# An antibody Fv against the negative regulator of transcription from an Escherichia phage

Target sequence: MHMNKRTNRQDWHRADIVAELRKRNMSLAELGRSNHLSSSTLKNALDKRYPKAEKIIADALGMTPQDIWPSRY

Starting Fv, numbered sequentially along each chain: VH: QVQLVQSGAEVKKPGASVKVSCKASGYTSNNFLYNWVRQAPGQGLEWMGWIYMTLGKTNYAQKVQGRVTMTADTSTSTAYMDLRSLRSDDTAVYYCARLPYSVRGKVYAVWGQGTTVTVSS VL: DIVMTQTPLSLSVTPGQPASISCKSSQSLLLFRGFDSLYWYLQKPGQPPQLLIYKASNRASGVPDRFSGSGSGTDFTLKISRVEAEDVGIYYCMQSVQVPITFGQGTKVEIK

This is the structural model for those sequences.
């Protein structure tokens, strides 16, 4: 059975994610604190699938996790 | 489902201020950007700004910069838009809106019912 | 600011016939080679806007399949394959690539 995944779109580079947060006057540290998570927890989402942290970052950017990390979804 | 319920209509004189509220109810999260968009009679939609409720971070459209303050009360899941030094061309319906978000793979956007603000002498 | 230009501004359609609305942006809406940050809304008479299409071509939850979006970069189209009475209203395109978020002027769709 072939699973059709969206592998032809690239995930955002971590620098682009951070830059978009900065444009909104936000940081991963602030988002972590406001959601009772460490900044290292949110930074882990930049490197690997972490649905809760991905949703927090995506919501702050006004997007879905799939918009930012299409390969993970 | 998420609903956005706004405060009632306001009639103001030029130079006054108005504060419109937008309460999120249902399944809600304070981790969203809440946008304010207005619509003058017979005109299109004009974005005024957004607030990220949990941090109180804002971004305002240049046209209203200096006259608008957007705030939030996370304990009641309520966003506020305060527009000062009102002019007749501020007469509009004011909407709050959450831009598209995903719940269990489905994408939604939510707009409040609108608040009519009339500015007249 | 990204200027969003809709054509036509008004459209009178016989029920059951197709309708097509163009939205052109002054700058590319492609965000990081991932997707076009282009959205279509319908504002029915007396109602707030409702989302029809997100990311240029994806139907929002509950939107009938007679609505379709296409295009990329700066040139986008909303099509209604068979216009129905409940489709009457004003259609807006919106970009959210950058602030300020901007809308097209709107296209009023009426049944004749």
């Amino acid at each position: 059975m072939h699973m059709n995944k969206r592998t032809n779109r690239q995930d955002w580079h971590r620098a682009d994610i951070v830059a978009e947060l900065r444009k909104r006057n936000m940081s991963l540290a602030e988002l972590g604190r406001s959601n009772h998570l460490s900044s290292s927890t949110l930074k882990n989402a930049l490197d690997k699938r972490y649905p809760k942290a991905e949703k927090i970052i995506a919501d702050a950017l006004g997007m879905t996790p799939q918009d930012i990390w299409p390969s993970r979804y | 489902q998420v609903q956005l319920v706004q405060s009632g209509a306001e009639v103001k004189k030029p130079g006054a201020s108005v504060k419109v509220s937008c309460k999120a109810s249902g399944y809600t999260s304070n981790n969203f950007l809440y946008n304010w968009v207005r619509q003058a009679p017979g005109q299109g939609l004009e974005w005024m700004g957004w607030i990220y409720m949990t941090l109180g971070k804002t971004n305002y459209a240049q046209k209203v910069q200096g006259r608008v303050t957007m705030t939030a009360d996370t304990s009641t899941s309520t966003a506020y838009m305060d527009l000062r030094s009102l002019r007749s061309d501020d007469t509009a319906v004011y909407y709050c809106a959450r831009l598209p978000y995903s719940v269990r793979g489905k994408v939604y956007a939510v707009w409040g019912q609108g608040t009519t603000v009339t500015v007249s002498s | 600011d990204i200027v969003m230009t809709q054509t036509p501004l008004s459209l009178s359609v016989t029920p059951g016939q197709p309708a097509s609305i163009s939205c052109k942006s002054s700058q590319s809406l492609l965000l990081f080679r991932g997707f076009d940050s282009l959205y279509w809304y319908l504002q029915k008479p007396g109602q707030p806007p409702q989302l029809l299409i997100y990311k240029a071509s994806n139907r929002a939850s509950g939107v009938p399949d007679r609505f379709s979006g296409s295009g990329s970069g700066t040139d986008f189209t909303l099509k209604i394959s068979r216009v129905e009475a409940e489709d009457v209203g004003i259609y807006y395109c919106m970009q959210s690539v950058q602030v300020p978020i901007t809308f097209g002027q709107g296209t009023k769709v009426e049944i004749k």

Nothing here was tested in an assay; the structures and all effects on binding are a model's predictions.

## The first loop of each chain

Step 1 combined heavy-chain Phe32→Val/Thr54→Asn/Pro100→Gln with light-chain Phe32→Lys, and ranked about level with its parent, the best design so far. Heavy-chain Val32 lost the ring's contact with target Asp59, while heavy-chain Asn54 took over from Asn31 in hydrogen bonding to target Asn35. Light-chain Lys32 still lay against target Trp12 and Asp16, but no longer Glu20. The starting design remained the parent.

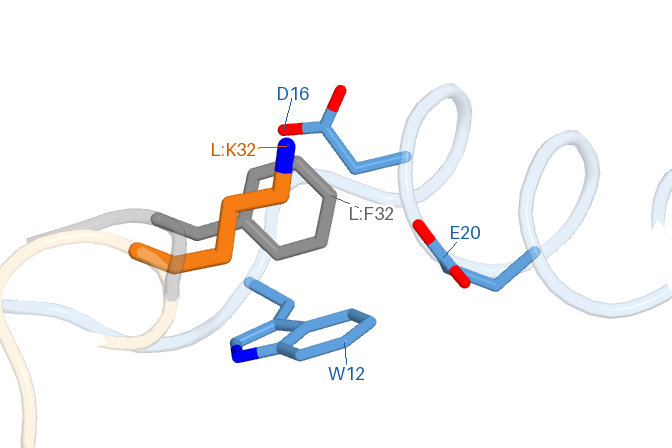
Light-chain Phe32→Lys beside target Trp12, Asp16 and Glu20, with the old side chain gray, the new one orange and target residues blue. These views use one predicted model apiece and draw its polar contacts as dashes; some don't hold up in repeat predictions, and the text doesn't count them.

Step 2, heavy-chain Leu33→Tyr/Ser102→Tyr with light-chain Phe32→Leu/Gly34→Arg, was predicted to improve binding greatly. Heavy-chain Leu33 had simply rested on target Ala60; tyrosine also reached Met26 and hydrogen bonded to Arg24 and the Ala60 backbone. Heavy-chain Tyr102 covered the target's Gly62–Thr64 loop, where serine had met only Thr64. Light-chain Arg34 formed hydrogen bonds that glycine had not, to the backbones of target Gln10 and Asp67, while light-chain Leu32 gave up target Asp16. The three larger side chains probably filled unused space, though none was tested alone. This design became the parent.

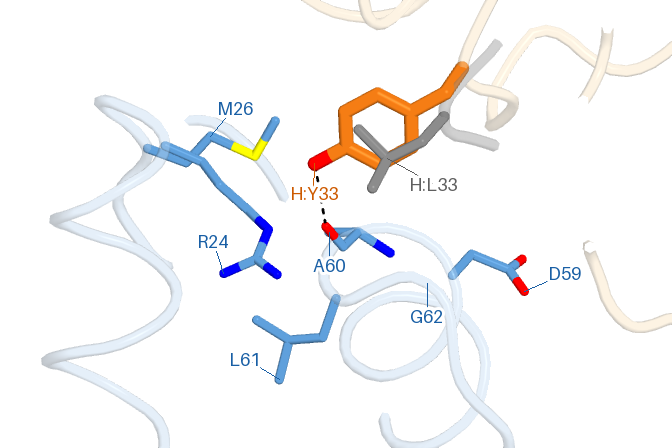
Heavy-chain Leu33→Tyr among target Arg24, Met26 and Ala60.

## Around the target's Asp59–Asp67 stretch

In step 3, heavy-chain Asn31→Thr/Tyr52→Phe/Tyr102→Val with light-chain Leu32→Arg ranked far worse. In the heavy chain, Thr31 hydrogen bonded to target Asp59 instead of Asn35, Phe52 lacked the hydroxyl to bond with the target's Ala60 backbone, and Val102 only grazed target Thr64. Light-chain Arg32 gained salt bridges to target Asp16 and Glu20, but approached the like charge of target Lys23. Those bridges apparently could not offset the losses.

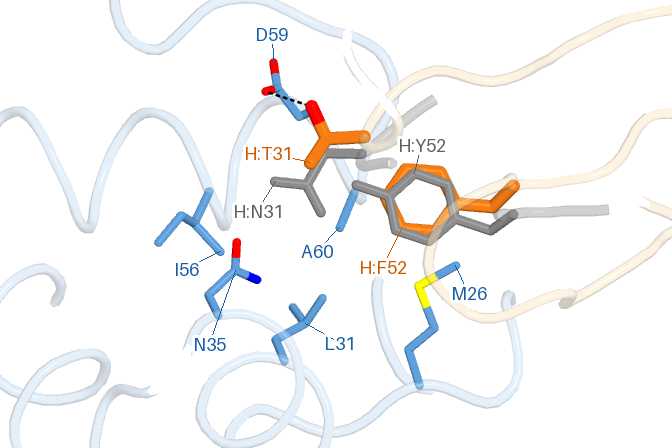
Heavy-chain Tyr52→Phe/Asn31→Thr with target Met26, Asn35, Asp59 and Ala60.

Step 4 joined heavy-chain Tyr102→Leu to light-chain Leu31→Ala/Arg34→His/Lys55→Asn and was computed to be highly unfavorable. Heavy-chain Leu102 retained only Thr64 of the target loop. Light-chain His34 lost both of arginine's backbone hydrogen bonds, and light-chain Asn55 replaced a salt bridge to target Asp67 with a hydrogen bond. Shorter reach and lost positive charge may both have contributed.

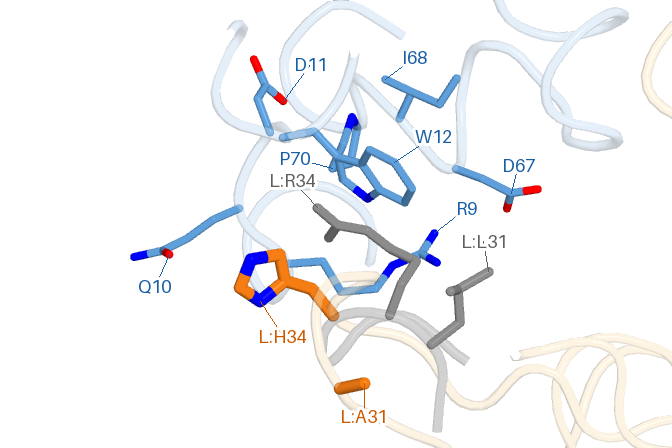
Light-chain Arg34→His/Leu31→Ala near target Gln10, Trp12 and Asp67.

Heavy-chain Tyr33→Glu/Tyr52→His/Lys57→Glu and light-chain Arg34→Ile, in step 5, made the Fv far less likely to bind, by the model. The complex could not be modelled reliably, so only the old contacts offer clues. Heavy-chain Lys57 had formed a salt bridge with target Glu30, which glutamate would be expected to repel, and both tyrosines had covered the nonpolar target residues Met26 and Ala60.

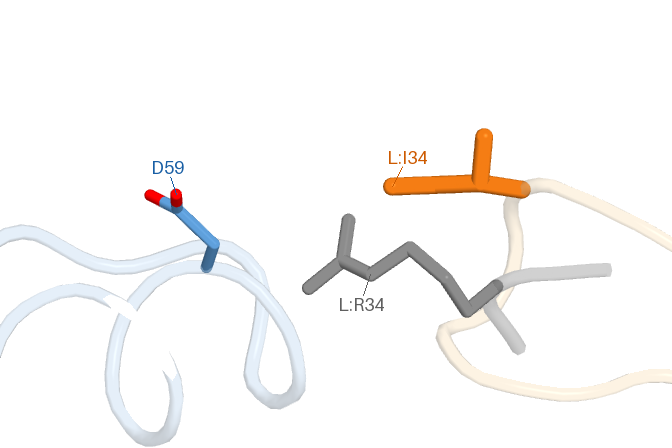
Light-chain Arg34→Ile, with the parent laid onto the new pose and target Asp59 drawn.

Step 6 paired heavy-chain Met53→Leu with light-chain Ser37→Lys and was computed to be roughly neutral. Neither residue at heavy-chain 53 engaged the target steadily, and light-chain Lys37 sat near the similarly charged target Arg24. Heavy-chain Tyr52 lost its hydrogen bond to target Ala60, suggesting that this bond alone was not decisive. Neither mutation was kept.

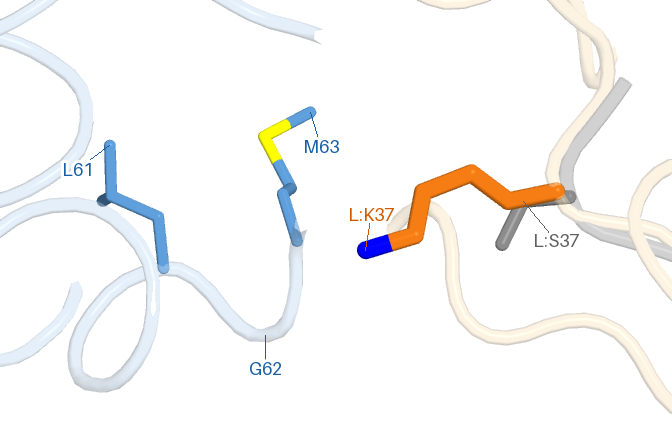
Light-chain Ser37→Lys beside target Leu61, Gly62 and Met63.

With heavy-chain Tyr33→Ala/Thr54→Gln and light-chain Arg34→His/Lys55→His, step 7 was predicted to impair binding. Heavy-chain Ala33 lost all of tyrosine's contacts, although heavy-chain Gln54 bonded to the backbone of target Ser34. In the light chain, His34 moved to target Asn8 and Trp12, and His55 held target Asp67 without a salt bridge. The whole pose shifted, making individual effects hard to separate.

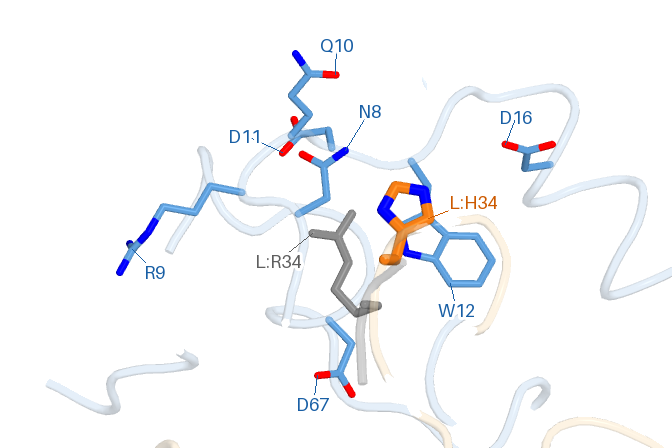
Light-chain Arg34→His with target Asn8, Gln10, Trp12 and Asp67.

Step 8 introduced heavy-chain Leu55→Met/Tyr102→Met and light-chain Leu32→Phe/Phe35→Met, and ranked worse. Methionine preserved the contacts of heavy-chain 55 with target Met26, Glu30 and Leu31, and of light-chain 35 with target Asp67. At heavy-chain 102, however, it reached only target Thr64, perhaps because a thin chain covers less than a ring. Light-chain Phe32 missed target Glu20, and the unchanged light-chain Arg34 lost its backbone hydrogen bonds.

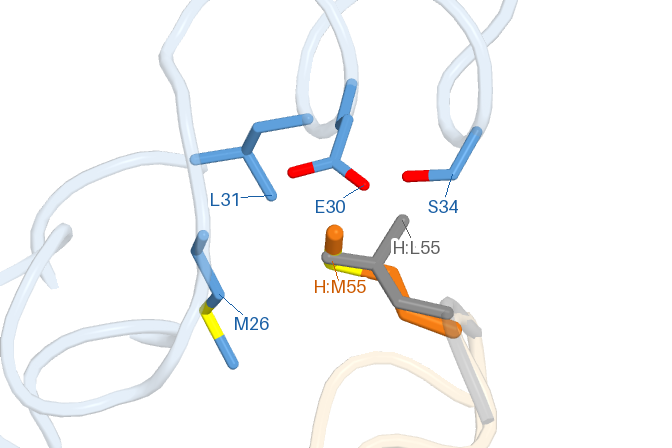
Heavy-chain Leu55→Met against target Met26, Glu30, Leu31 and Ser34.

## The light chain between target Trp12 and Asp67

Step 9, light-chain Leu32→Tyr/Lys55→Arg, was computed to be slightly favorable. Tyr32 kept leucine's contacts with target Trp12 and Glu20, added Met63 and hydrogen bonded to Glu20. Light-chain Arg55 preserved the salt bridge to target Asp67. A ring carrying a hydroxyl plausibly suited this partly nonpolar, partly acidic patch, but its effect was not isolated. Both mutations entered the parent.

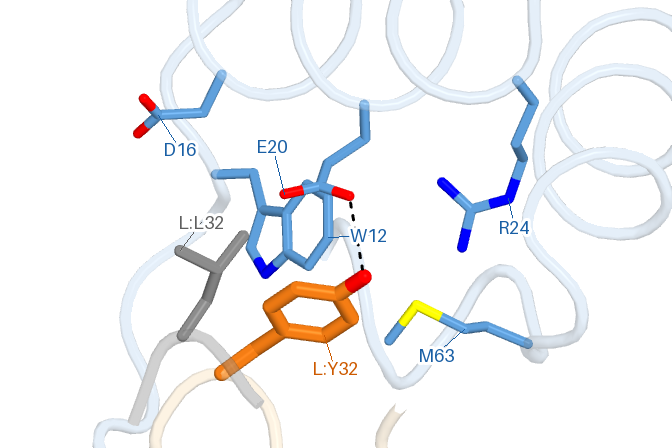
Light-chain Leu32→Tyr among target Trp12, Glu20 and Met63.

In step 10, heavy-chain Tyr52→Val/Thr54→Tyr with light-chain Arg34→Leu/Arg55→Asn was predicted to impair binding severely. No trustworthy pose emerged. The mutations removed the heavy-chain ring lying on target Met26, Asp59 and Ala60, along with both light-chain arginines holding target Asp67, so the two chains may have lost their grip together.

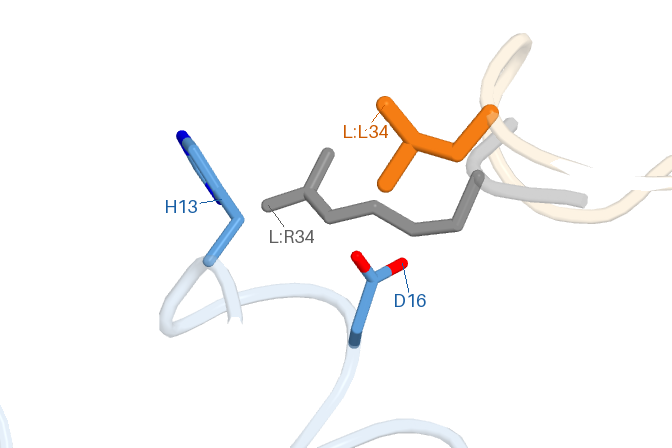
Light-chain Arg34→Leu, with the parent laid onto the new pose and target His13 and Asp16 drawn.

Step 11 made heavy-chain Asn31→Ser and light-chain Phe35→Tyr, and ranked far worse. Light-chain Tyr35 kept target Met63 and added Asp67. The shorter heavy-chain Ser31 lost the hydrogen bond to target Asn35, while heavy-chain Tyr52 and Thr54 lost theirs to target Ala60 and Ser34. These losses may have added up, but the bonds from heavy-chain 31 and 52 had each disappeared before without a net cost, so the contacts explain the drop poorly.

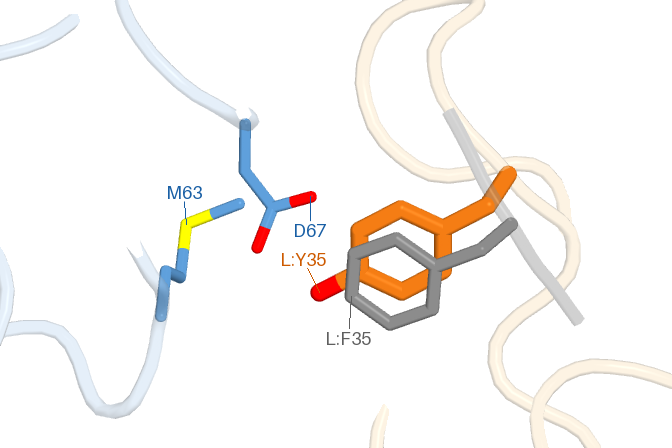
Light-chain Phe35→Tyr beside target Met63 and Asp67.

Light-chain Leu30→Tyr/Arg34→Lys, in step 12, left the Fv about as likely to bind, by the model. Tyr30 found no lasting partner. Lys34 kept the hydrogen bond to the backbone of target Asp67 but dropped those to Asn8 and Gln10, hinting that a long, positive side chain mattered more than arginine's full network. The parent was unchanged.

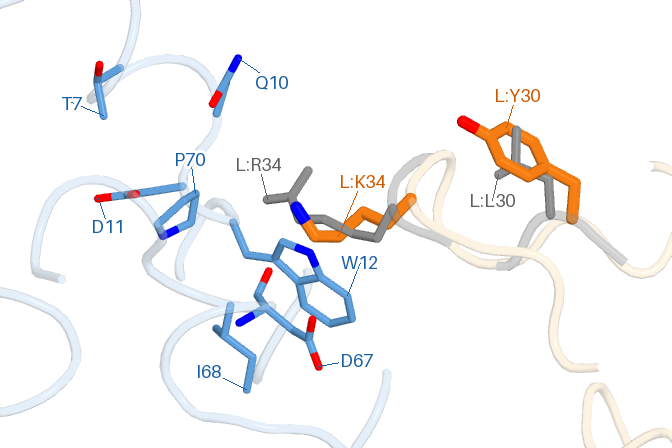
Light-chain Arg34→Lys/Leu30→Tyr near target Thr7, Gln10 and Asp67.

Step 13, light-chain Tyr32→Leu/Ser37→Lys/Arg55→Lys/Pro100→Ser, ranked better and became the parent. In that chain, Leu32 lay on target Trp12 and Asp16 without the bond to Glu20, and Lys55 kept the salt bridge to target Asp67. These two mutations reversed step 9, which points to light-chain Lys37 and Ser100. Yet the first only brushed target Leu61–Met63 and had been part of neutral step 6, and the second made no steady contact. The benefit may have been indirect, since heavy-chain Trp50 and Tyr102 gained contact with target Arg24 and Gly62, respectively, and light-chain Leu31 with target Trp12.

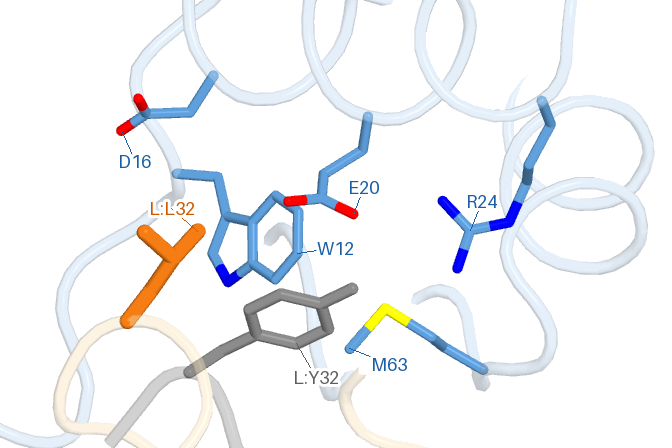
Light-chain Tyr32→Leu with target Trp12, Asp16, Glu20 and Met63.

## The heavy chain around target Met26 and Ala60

Step 14 combined heavy-chain Tyr33→His/Tyr34→Ile/Val103→Glu with light-chain Arg33→Lys, with little predicted effect on binding. Heavy-chain His33 lost target Arg24 and Met26 but still touched Ala60 and bonded to its backbone, perhaps the core job of this position. The other mutated residues had little or no contact. Heavy-chain Tyr102 exchanged target Gly62 and Met63 for target Lys55 and Pro65. The set was not carried forward.

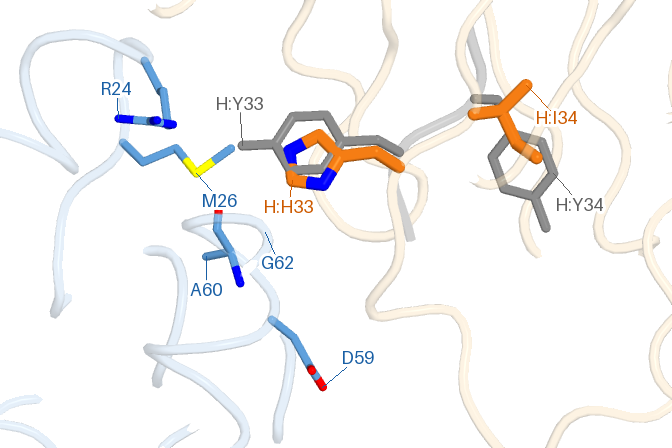
Heavy-chain Tyr33→His/Tyr34→Ile near target Arg24, Met26 and Ala60.

Heavy-chain Asn31→Thr/Tyr52→Phe/Met53→Leu with light-chain Leu32→Phe, in step 15, was computed to be unfavorable. As in step 3, heavy-chain Thr31 switched from target Asn35 to Asp59, and heavy-chain Phe52 could not hydrogen bond to target Ala60. Heavy-chain Tyr33 also lost its bond to target Arg24, and heavy-chain Leu53 stayed out of contact. Together, these polar changes probably outweighed the added reach of light-chain Phe32 to target Glu20.

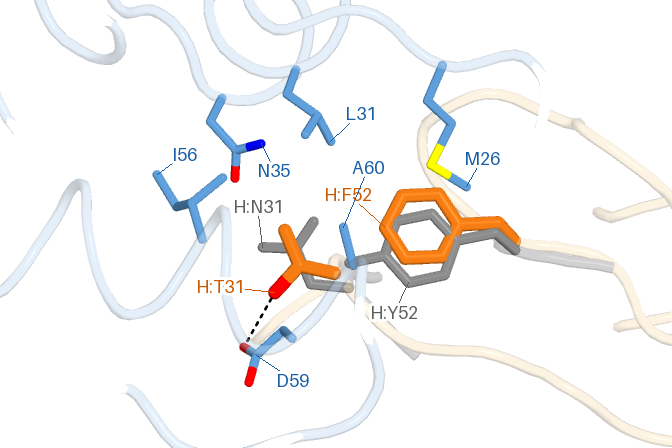
Heavy-chain Tyr52→Phe/Asn31→Thr among target Met26, Leu31, Asn35, Asp59 and Ala60.

Step 16, heavy-chain Asn31→Thr/Thr54→Val/Tyr102→Val with light-chain Leu32→Arg, gave a design less likely to bind, by the model. In the heavy chain, Val54 settled against target Ser34, but Thr31 again left target Asn35, and Val102 reached only target Thr64. Light-chain Arg32 again bridged to target Asp16 and Glu20 while sitting close to Lys23. As before, new salt bridges did not rescue the combination.

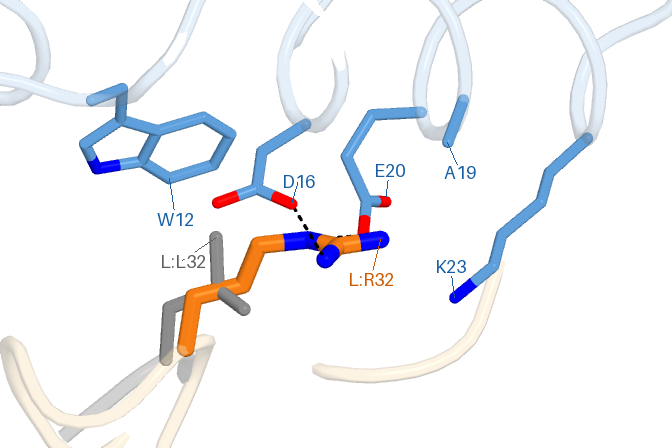
Light-chain Leu32→Arg beside target Trp12, Asp16, Glu20 and Lys23.

## The whole interface

The best design came from step 13 and ranked far better than the start, with a confidently predicted interface. It carried heavy-chain Leu33→Tyr/Ser102→Tyr and light-chain Phe32→Leu/Gly34→Arg/Ser37→Lys/Pro100→Ser.

Final sequence: VH: QVQLVQSGAEVKKPGASVKVSCKASGYTSNNFYYNWVRQAPGQGLEWMGWIYMTLGKTNYAQKVQGRVTMTADTSTSTAYMDLRSLRSDDTAVYYCARLPYYVRGKVYAVWGQGTTVTVSS VL: DIVMTQTPLSLSVTPGQPASISCKSSQSLLLLRRFDKLYWYLQKPGQPPQLLIYKASNRASGVPDRFSGSGSGTDFTLKISRVEAEDVGIYYCMQSVQVSITFGQGTKVEIK

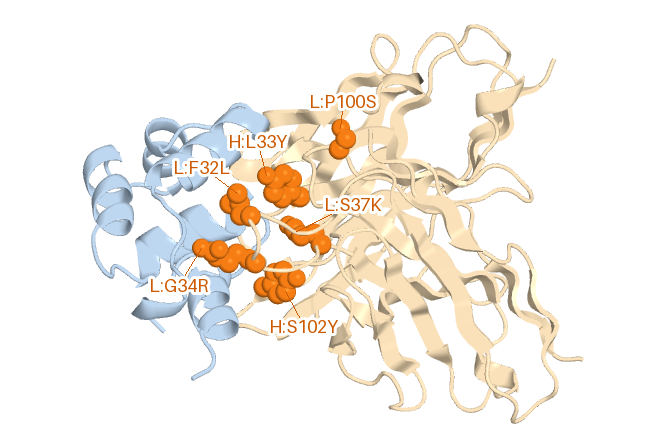
The final complex, with the target pale blue, the binder pale orange and side chains that differ from the start as orange spheres.

In the heavy chain, the predictions favored rings able to hydrogen bond at 33 and 52, over target Met26 and Ala60: tyrosine at both, with histidine tolerated at 33. They also favored heavy-chain Tyr102 along the target's Gly62–Thr64 loop and heavy-chain Asn31 facing target Asn35. Heavy-chain Trp50 and Leu55 supplied further packing, and heavy-chain Lys57 paired with target Glu30.

In the light chain, they favored arginine or lysine at both 34 and 55, the former position reaching the target's backbone and the latter the charge of target Asp67. Nonpolar light-chain Leu31, Leu32 and Phe35 covered target Trp12 and Met63, and light-chain Val99 lay against target Lys23 and Arg24.

Because mutations always came in groups, the warnings rest on recurring patterns. The predictions argued against replacing heavy-chain Asn31, Tyr52 or Tyr102, placing alanine or glutamate at heavy-chain 33, removing the positive charge at light-chain 34 or 55, and relying on salt bridges from light-chain 32 to make up for contacts lost elsewhere.